The target was a thioesterase from Actinomycetes.

Target sequence: MLPVRRRVEHSDTDAYGVVHFARYPAMQETALLDNLERLGVGLAVLAEEGLGLIVVEARTRYHAPARYPDELTLEPVVGHLGIARARIDTLIRRTTDGAELASGSLVVALTDRLTGAPRTLSPALHTVLEENRSDVRP

Starting nanobody, numbered sequentially along the chain: QVQLQESGGGLVQAGGSLRLSCKASGIIDEIYMETWYRQAPGKERELVALITKKGGTFTVDSVKGRFTISRDNVQNTVYLEMNNLKPEDTAVYYCNAVVSGSAKKYWGQGTQVTVSS

In silico complex, binder last:
Amino acid sequence: MLPVRRRVEHSDTDAYGVVHFARYPAMQETALLDNLERLGVGLAVLAEEGLGLIVVEARTRYHAPARYPDELTLEPVVGHLGIARARIDTLIRRTTDGAELASGSLVVALTDRLTGAPRTLSPALHTVLEENRSDVRP
Amino acid sequence: QVQLQESGGGLVQAGGSLRLSCKASGIIDEIYMETWYRQAPGKERELVALITKKGGTFTVDSVKGRFTISRDNVQNTVYLEMNNLKPEDTAVYYCNAVVSGSAKKYWGQGTQVTVSS
């Protein structure tokens, strides 16, 4: 997976001038979905296959504040890959100094888009995630 | 945008071998994944094997060990090497390509594989 850049917007910040804690799961999702789209297994392709992607668990830990107008680097990796679920771990850094601001995970699964029934990971999605698993080879 | 042309199908006796080819042309730099599907008469189309741009592969259990997918990046051609063919492998075989950042899949016209007992 590739890093994703995201500028902190003023609308991300709370009354104390820092990024609100609830914004970080959305950033993790952005990093994941942007990568899936780049890799040819994005939501539109899944939908054409009758599949939906859902988040079944989200975790976030906060290490330091982010502020407007910080630029963030969102660094997703495949942390665990199973038959039905995958965990995507994302490190969020300030681009300018590399400071670790937040870290977290999303556990994702597939559903039948019409019925909502659980599905195993499609062969395409599983193969893409497997070849991008924590392997940072040149 | 992307055009796919299958070839290499035909009639073969059980236990025999064939190599299918899928030649891609057009905006091929954006292809991320190519997949072989097959459809037998009166059955739904099913996935057989896929290959990603990075060279990751998947083959369904029913043909694992008998079929191998590969790509020649110089010829822009994906191959399906089919060995130890069985009558149940009889189908029209279709090549498919997925382009990065697109919902569209591109299909070839299909090639008939017939395995006689």
């Amino acid at each position: 997976m590739l890093p994703v850049r995201r500028r902190v917007e003023h609308s991300d910040t709370d009354a104390y001038g820092v990024v609100h804690f609830a914004r970080y799961p959305a950033m993790q999702e952005t990093a994941l979905l942007d990568n899936l789209e780049r890799l040819g297994v994005g939501l539109a392709v899944l939908a054409e296959e009758g599949l939906g992607l859902i988040v079944v668990e989200a975790r976030t830990r906060y290490h330091a504040p982010a502020r407007y107008p910080d630029e963030l680097t969102l660094e997703p990796v495949v942390g665990h890959l199973g038959i039905a679920r995958a965990r995507i771990d994302t490190l969020i850094r300030r681009t300018t100094d590399g400071a670790e601001l937040a870290s977290g995970s999303l556990v994702v699964a597939l559903t039948d888009r019409l019925t909502g029934a659980p599905r195993t990971l499609s062969p395409a999605l599983h193969t893409v995630l497997e070849e991008n698993r924590s392997d940072v080879r040149p | 945008q992307v055009q796919l042309q299958e070839s290499g199908g035909g009639l073969v006796q059980a236990g025999g071998s064939l190599r299918l080819s899928c030649k891609a042309s057009g905006i091929i730099d954006e292809i991320y994944m190519e997949t072989w599907y097959r459809q037998a008469p009166g059955k739904e189309r099913e996935l057989v094997a896929l290959i990603t741009k990075k060279g990751g592969t998947f083959t369904v259990d029913s043909v694992k060990g008998r079929f191998t997918i590969s790509r020649d990046n110089v010829q822009n051609t994906v191959y399906l090497e089919m060995n130890n063919l069985k009558p149940e492998d009889t189908a029209v075989y279709y090549c498919n390509a997925v382009v990065s950042g697109s919902a569209k899949k591109y299909w070839g016209q299909g090639t008939q594989v017939t395995v006689s007992s």

All structures and binding effects described here came from computation, and none was measured.

In the first trial, the Y32Q mutant was predicted to bind the target far more avidly than the starting design. Y32, in the binder's CDR1, had rested against target L39 and G40, where a helix gives way to a loop, and glutamine kept both contacts. In CDR3, binder S100 came to lie against target R38, while binder V98 lost touch with target V45. A slimmer, more flexible side chain may have let the binder settle more comfortably, but these small shifts did not explain so large a gain. The mutant became the incumbent, the best design so far and the basis for the next trial.

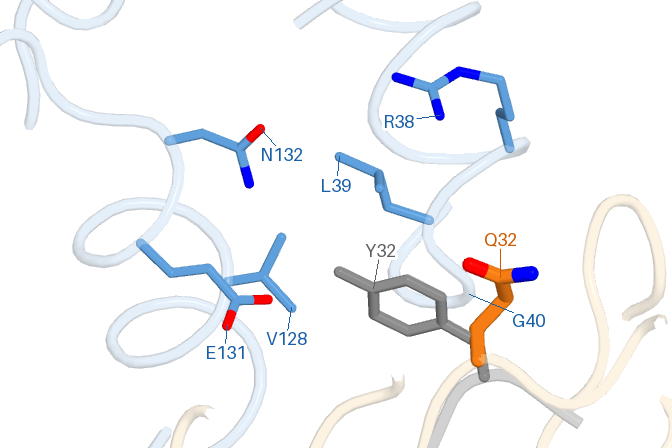
Y32Q beside target R38, L39 and G40, with the old side chain in gray, the new one in orange and target residues in blue. Only one of the repeated predictions is pictured each time, with dashes for its possible hydrogen bonds; the text goes by what most predictions agree on, which may be fewer bonds.

With M33I added in CDR1, the binder's hold on the target was expected to tighten. Methionine had leaned on target A124, whereas isoleucine only grazed a wider, largely nonpolar patch made up of L39, G40, V41, A124 and V128. Its branched, less flexible side chain may have suited this surface at a smaller cost in lost motion, although such light contacts were thin evidence for a mechanism. M33I joined Y32Q in the incumbent.

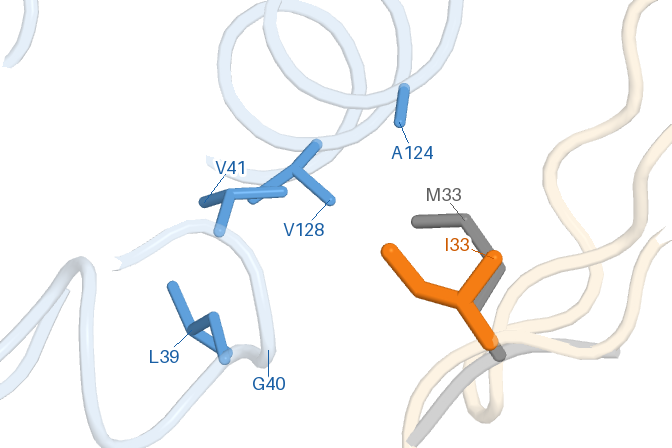
M33I with target L39, G40, V41, A124 and V128.

Introducing T52Y and A103K together sharply decreased the predicted affinity. In CDR2, T52 had fitted against T127 and E131 on a target helix and formed a hydrogen bond with E131. In CDR3, A103 had sat against target A44. The mutant could not be placed reliably on the target, so its new contacts were unknown. Both mutations put large side chains where small ones had met the surface, making crowding a plausible cause, but neither could be singled out. The pair was discarded.

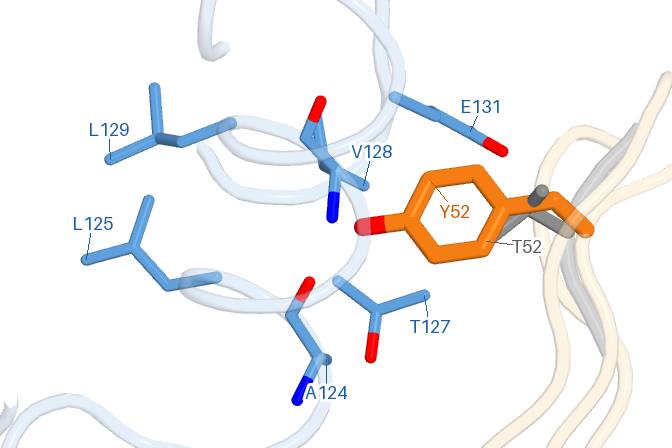
T52Y laid onto the earlier design's pose, near target A124, T127, V128 and E131.

The Q32V and G56I double mutant was expected to bind far less avidly than the incumbent. Binder Q32 had lain along target R38, L39 and G40, and the backbone of G56, in CDR2, had made a hydrogen bond to target E131. No dependable model of the complex emerged. Valine lacks glutamine's reach and polar tip, while isoleucine cannot adopt many of the backbone shapes open to glycine. Either change might have been responsible, and both were dropped.

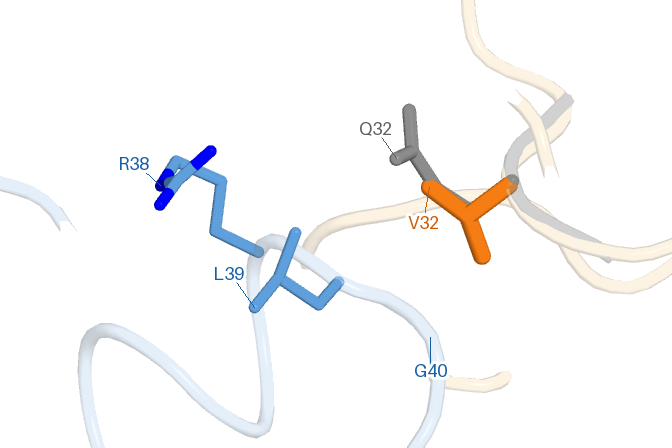
Q32V laid onto the earlier design's pose, beside target R38, L39 and G40.

With K105L in CDR3, the binder's grip was predicted to stay much the same. Lysine had lain against target E48 and E49 and formed a salt bridge with E49. Leucine retained only the contact with E48, and binder A103 lost its contact with target A44. The salt bridge therefore seemed to contribute little net binding, as often happens when charged groups must give up water in order to pair. The incumbent kept K105.

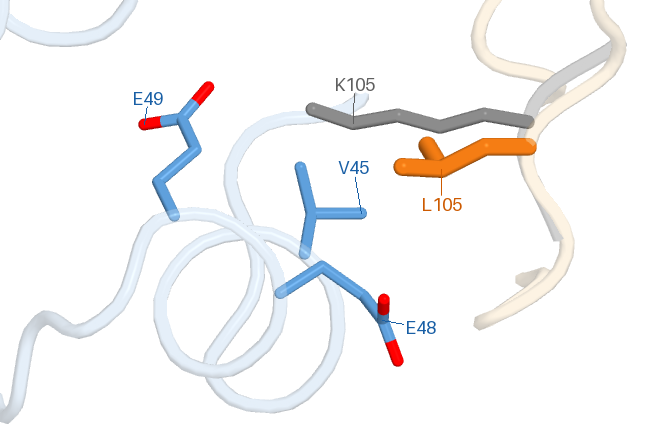
K105L with target V45, E48 and E49.

Introducing K104R left the computed affinity essentially unchanged. Neither lysine nor arginine made a lasting contact with the target from this CDR3 position. An exchange that preserved the charge and engaged no partner had little to offer, and it was not retained.

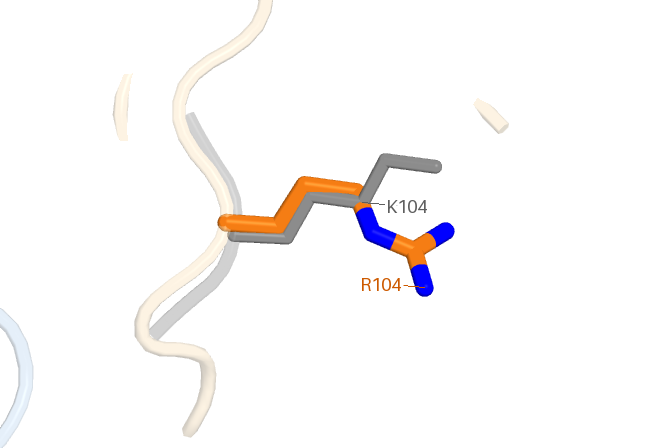
K104R, with no target residue close enough to be drawn.

The mutant carrying G101L and A103P, both in CDR3, was predicted to bind about as avidly as the incumbent. G101 had formed a backbone-to-backbone hydrogen bond with target E37. Leucine preserved that bond and added contacts with target E37 and R38. Proline exchanged alanine's contact with target A44 for glancing ones with A44, V45 and E48, and binder I33 settled against target V128. Gains and losses may have cancelled, or each may have been small. There was evidently room for a side chain at binder position 101, but neither mutation was kept.

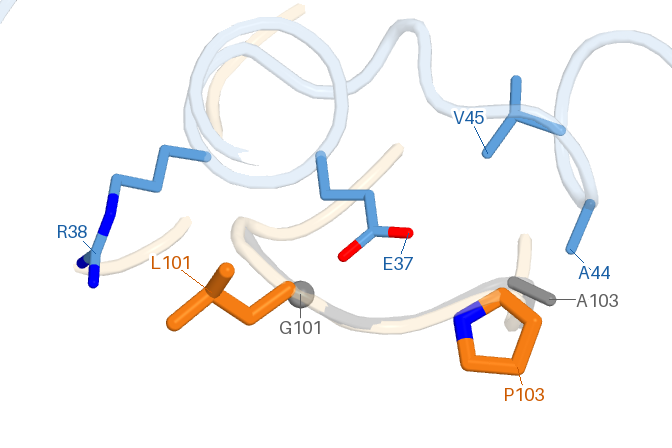
G101L and A103P with target E37, R38, A44 and V45.

With F58H and S102P present, the modelled hold on the target stayed about level. In CDR2, histidine met target P123 as phenylalanine had, consistent with the tendency of aromatic rings to stack against proline. At position 102 in CDR3, a faint contact with target V45 gave way to an equally faint one with E37. Binder K105 traded its packing against target E48 for a salt bridge with the same residue. These exchanges brought no net advantage, and the incumbent stood.

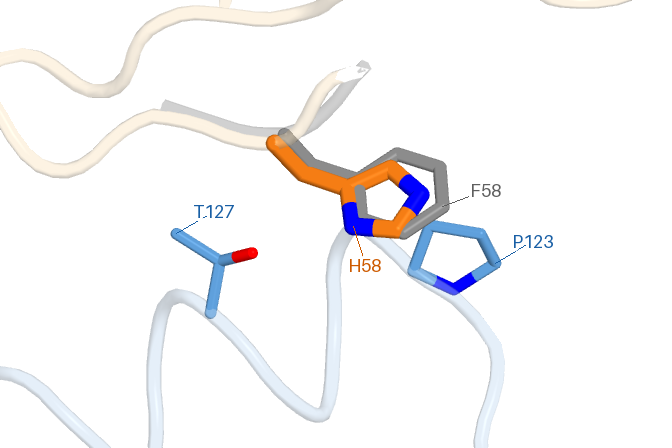
F58H beside target P123 and T127.

Introducing L50R and G101E greatly decreased the predicted affinity. L50, in CDR2, had covered target P123, A124 and T127, while G101 had supplied the backbone bond to target E37. The mutant's position on the target was too uncertain to interpret. Arginine would have brought a charge onto a largely nonpolar patch, and glutamate might have been repelled by the target's acidic D34 and E37. The trial could not separate these possibilities, and both mutations were rejected.

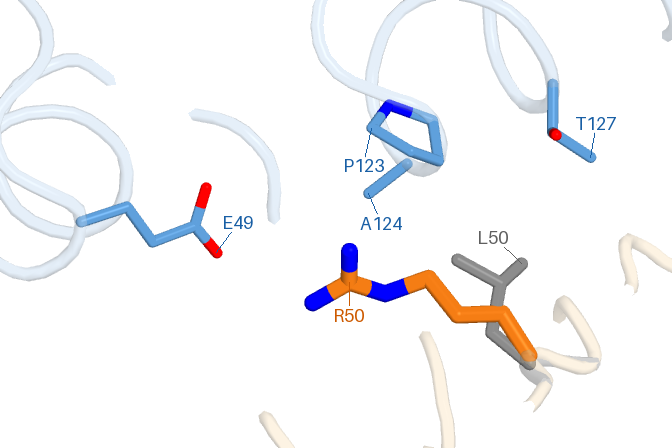
L50R laid onto the earlier design's pose, near target E49, P123, A124 and T127.

The F58L mutant was expected to bind less avidly than the incumbent. Leucine still touched target P123, but binder T52 lost its contact with target T127. Since histidine had been tolerated at position 58, albeit alongside S102P, a flat ring seemed to matter more than hydrophobicity alone. The ring may have both covered the proline and helped to seat the rest of CDR2. F58 was retained.

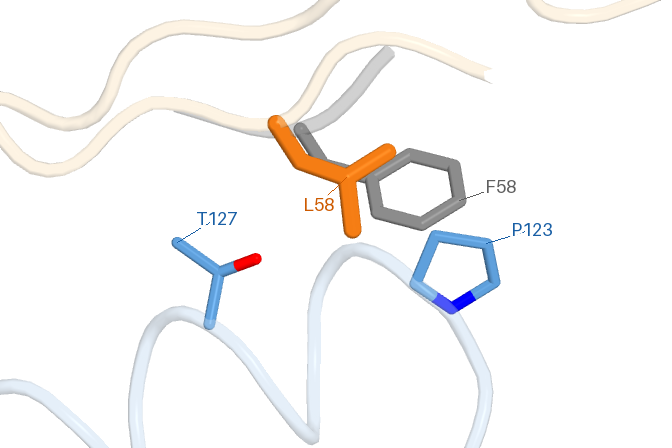
F58L beside target P123 and T127.

With K54R in CDR2, the binder's hold was predicted neither to tighten nor to loosen appreciably. Lysine had rested against target E131 and formed a hydrogen bond with N132. Arginine did both and added a hydrogen bond to the backbone of E131. The extra bond may simply have replaced one to water, leaving the two long, basic side chains about equally suitable. The incumbent was unchanged.

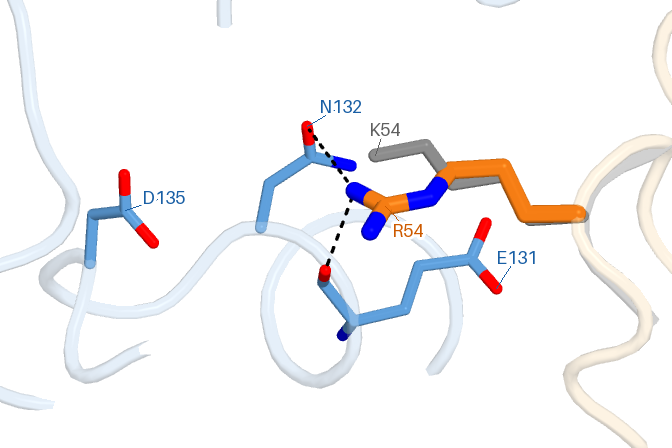
K54R with target E131, N132 and D135.

Introducing L50S caused a large drop in the computed affinity. Leucine had spanned target P123, A124 and T127, and with serine in its place no trustworthy binding arrangement was found. Serine was probably too short and polar to cover that patch. Because the mutation was made alone, it tied the loss to binder position 50 and suggested that L50R could have sufficed for the earlier loss as well. Leucine stayed.

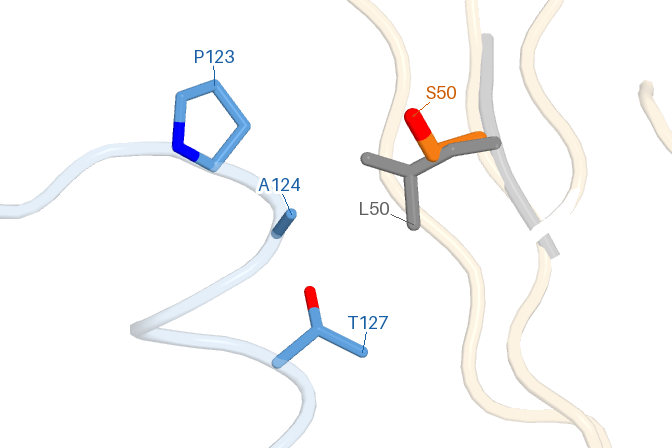
L50S laid onto the earlier design's pose, beside target P123, A124 and T127.

The V99T mutant was predicted to bind much as the incumbent did. Valine and threonine have similar shapes, and each merely brushed target G40 from this CDR3 position. Replacing a methyl group with a hydroxyl apparently mattered little at such a marginal contact, and the mutation was set aside.

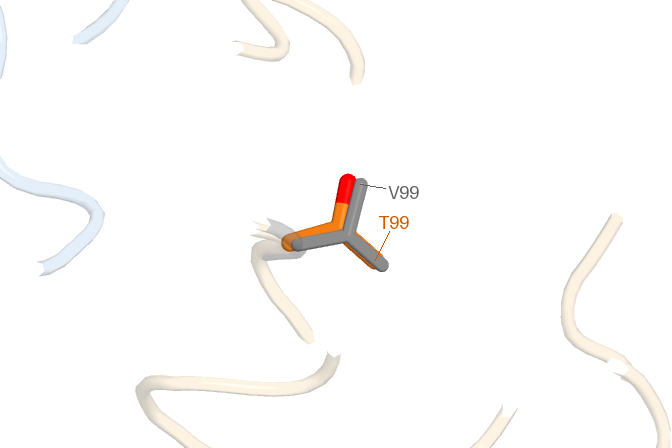
V99T, with no target residue near enough to be shown.

With G101W and A103G present, the binder's hold on the target was expected to tighten. Tryptophan kept the backbone bond to target E37 and spread across D34, E37 and R38 on the same helix. Glycine gave up alanine's contact with target A44 and only skimmed V45, while binder K105 gained a salt bridge with target E48. The broad indole ring, which reached D34 as leucine had not, offered a plausible source of the gain. However, glycine might also have helped by freeing the loop, and neither mutation was tested alone. Both entered the incumbent.

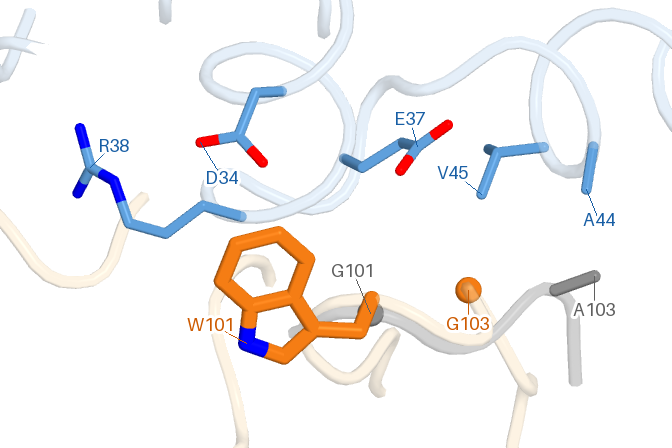
G101W and A103G with target D34, E37, R38, A44 and V45.

Introducing G55H and W101R left the predicted affinity about where it stood. In CDR2, histidine came only into fleeting contact with target E131, as glycine had. Arginine at position 101 preserved the backbone bond to target E37 and the packing against E37 and R38. It also formed salt bridges with target D34 and E37 and a hydrogen bond to the backbone of D34. Against these gains, its charge lay close to the like charge of target R38, and binder S100 no longer rested against that residue. Arginine thus appeared to serve about as well as tryptophan through different chemistry, though an effect of G55H could not be excluded. Neither mutation was adopted.

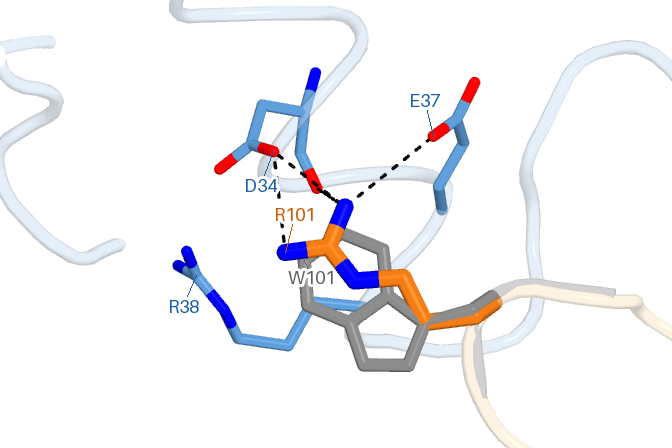
W101R with target D34, E37 and R38.

The best design overall carried Y32Q, M33I, G101W and A103G. It was predicted to bind far more strongly than the starting nanobody, and its interface was modelled with confidence.

Final sequence: QVQLQESGGGLVQAGGSLRLSCKASGIIDEIQIETWYRQAPGKERELVALITKKGGTFTVDSVKGRFTISRDNVQNTVYLEMNNLKPEDTAVYYCNAVVSWSGKKYWGQGTQVTVSS

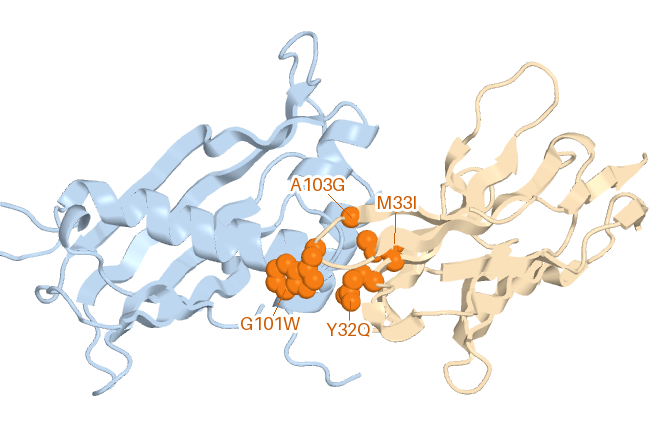
The whole final complex, with the target in pale blue, the binder in pale orange and side chains that differ from the start as orange spheres.

Taken together, the predictions favored a binder that engaged two main regions of the target. Along the helix from target P123 to N132, they favored a substantial nonpolar side chain at binder position 50, where leucine served, and an aromatic ring at 58. Framework residue L47 also met target P123. Binder T52 and the backbone of G56 supplied hydrogen bonds to target E131, and either lysine or arginine at 54 reached target N132.

Around target D34 to G40, the predictions favored glutamine over tyrosine at binder position 32 and isoleucine over methionine at 33, with binder V98 and S100 providing further contacts. At position 101, they favored a large side chain able to reach target D34 while keeping the backbone bond to E37. Tryptophan and arginine both did so, each with glycine at 103. Binder positions 99, 104 and 105 tolerated the substitutions tried, and extra polar bonds did not by themselves promise tighter binding.

The clearest changes to avoid were a small polar residue at binder position 50 and loss of the ring at 58. The predictions also weighed heavily against T52Y with A103K, Q32V with G56I, and L50R with G101E, although the blame within each pair remained unresolved.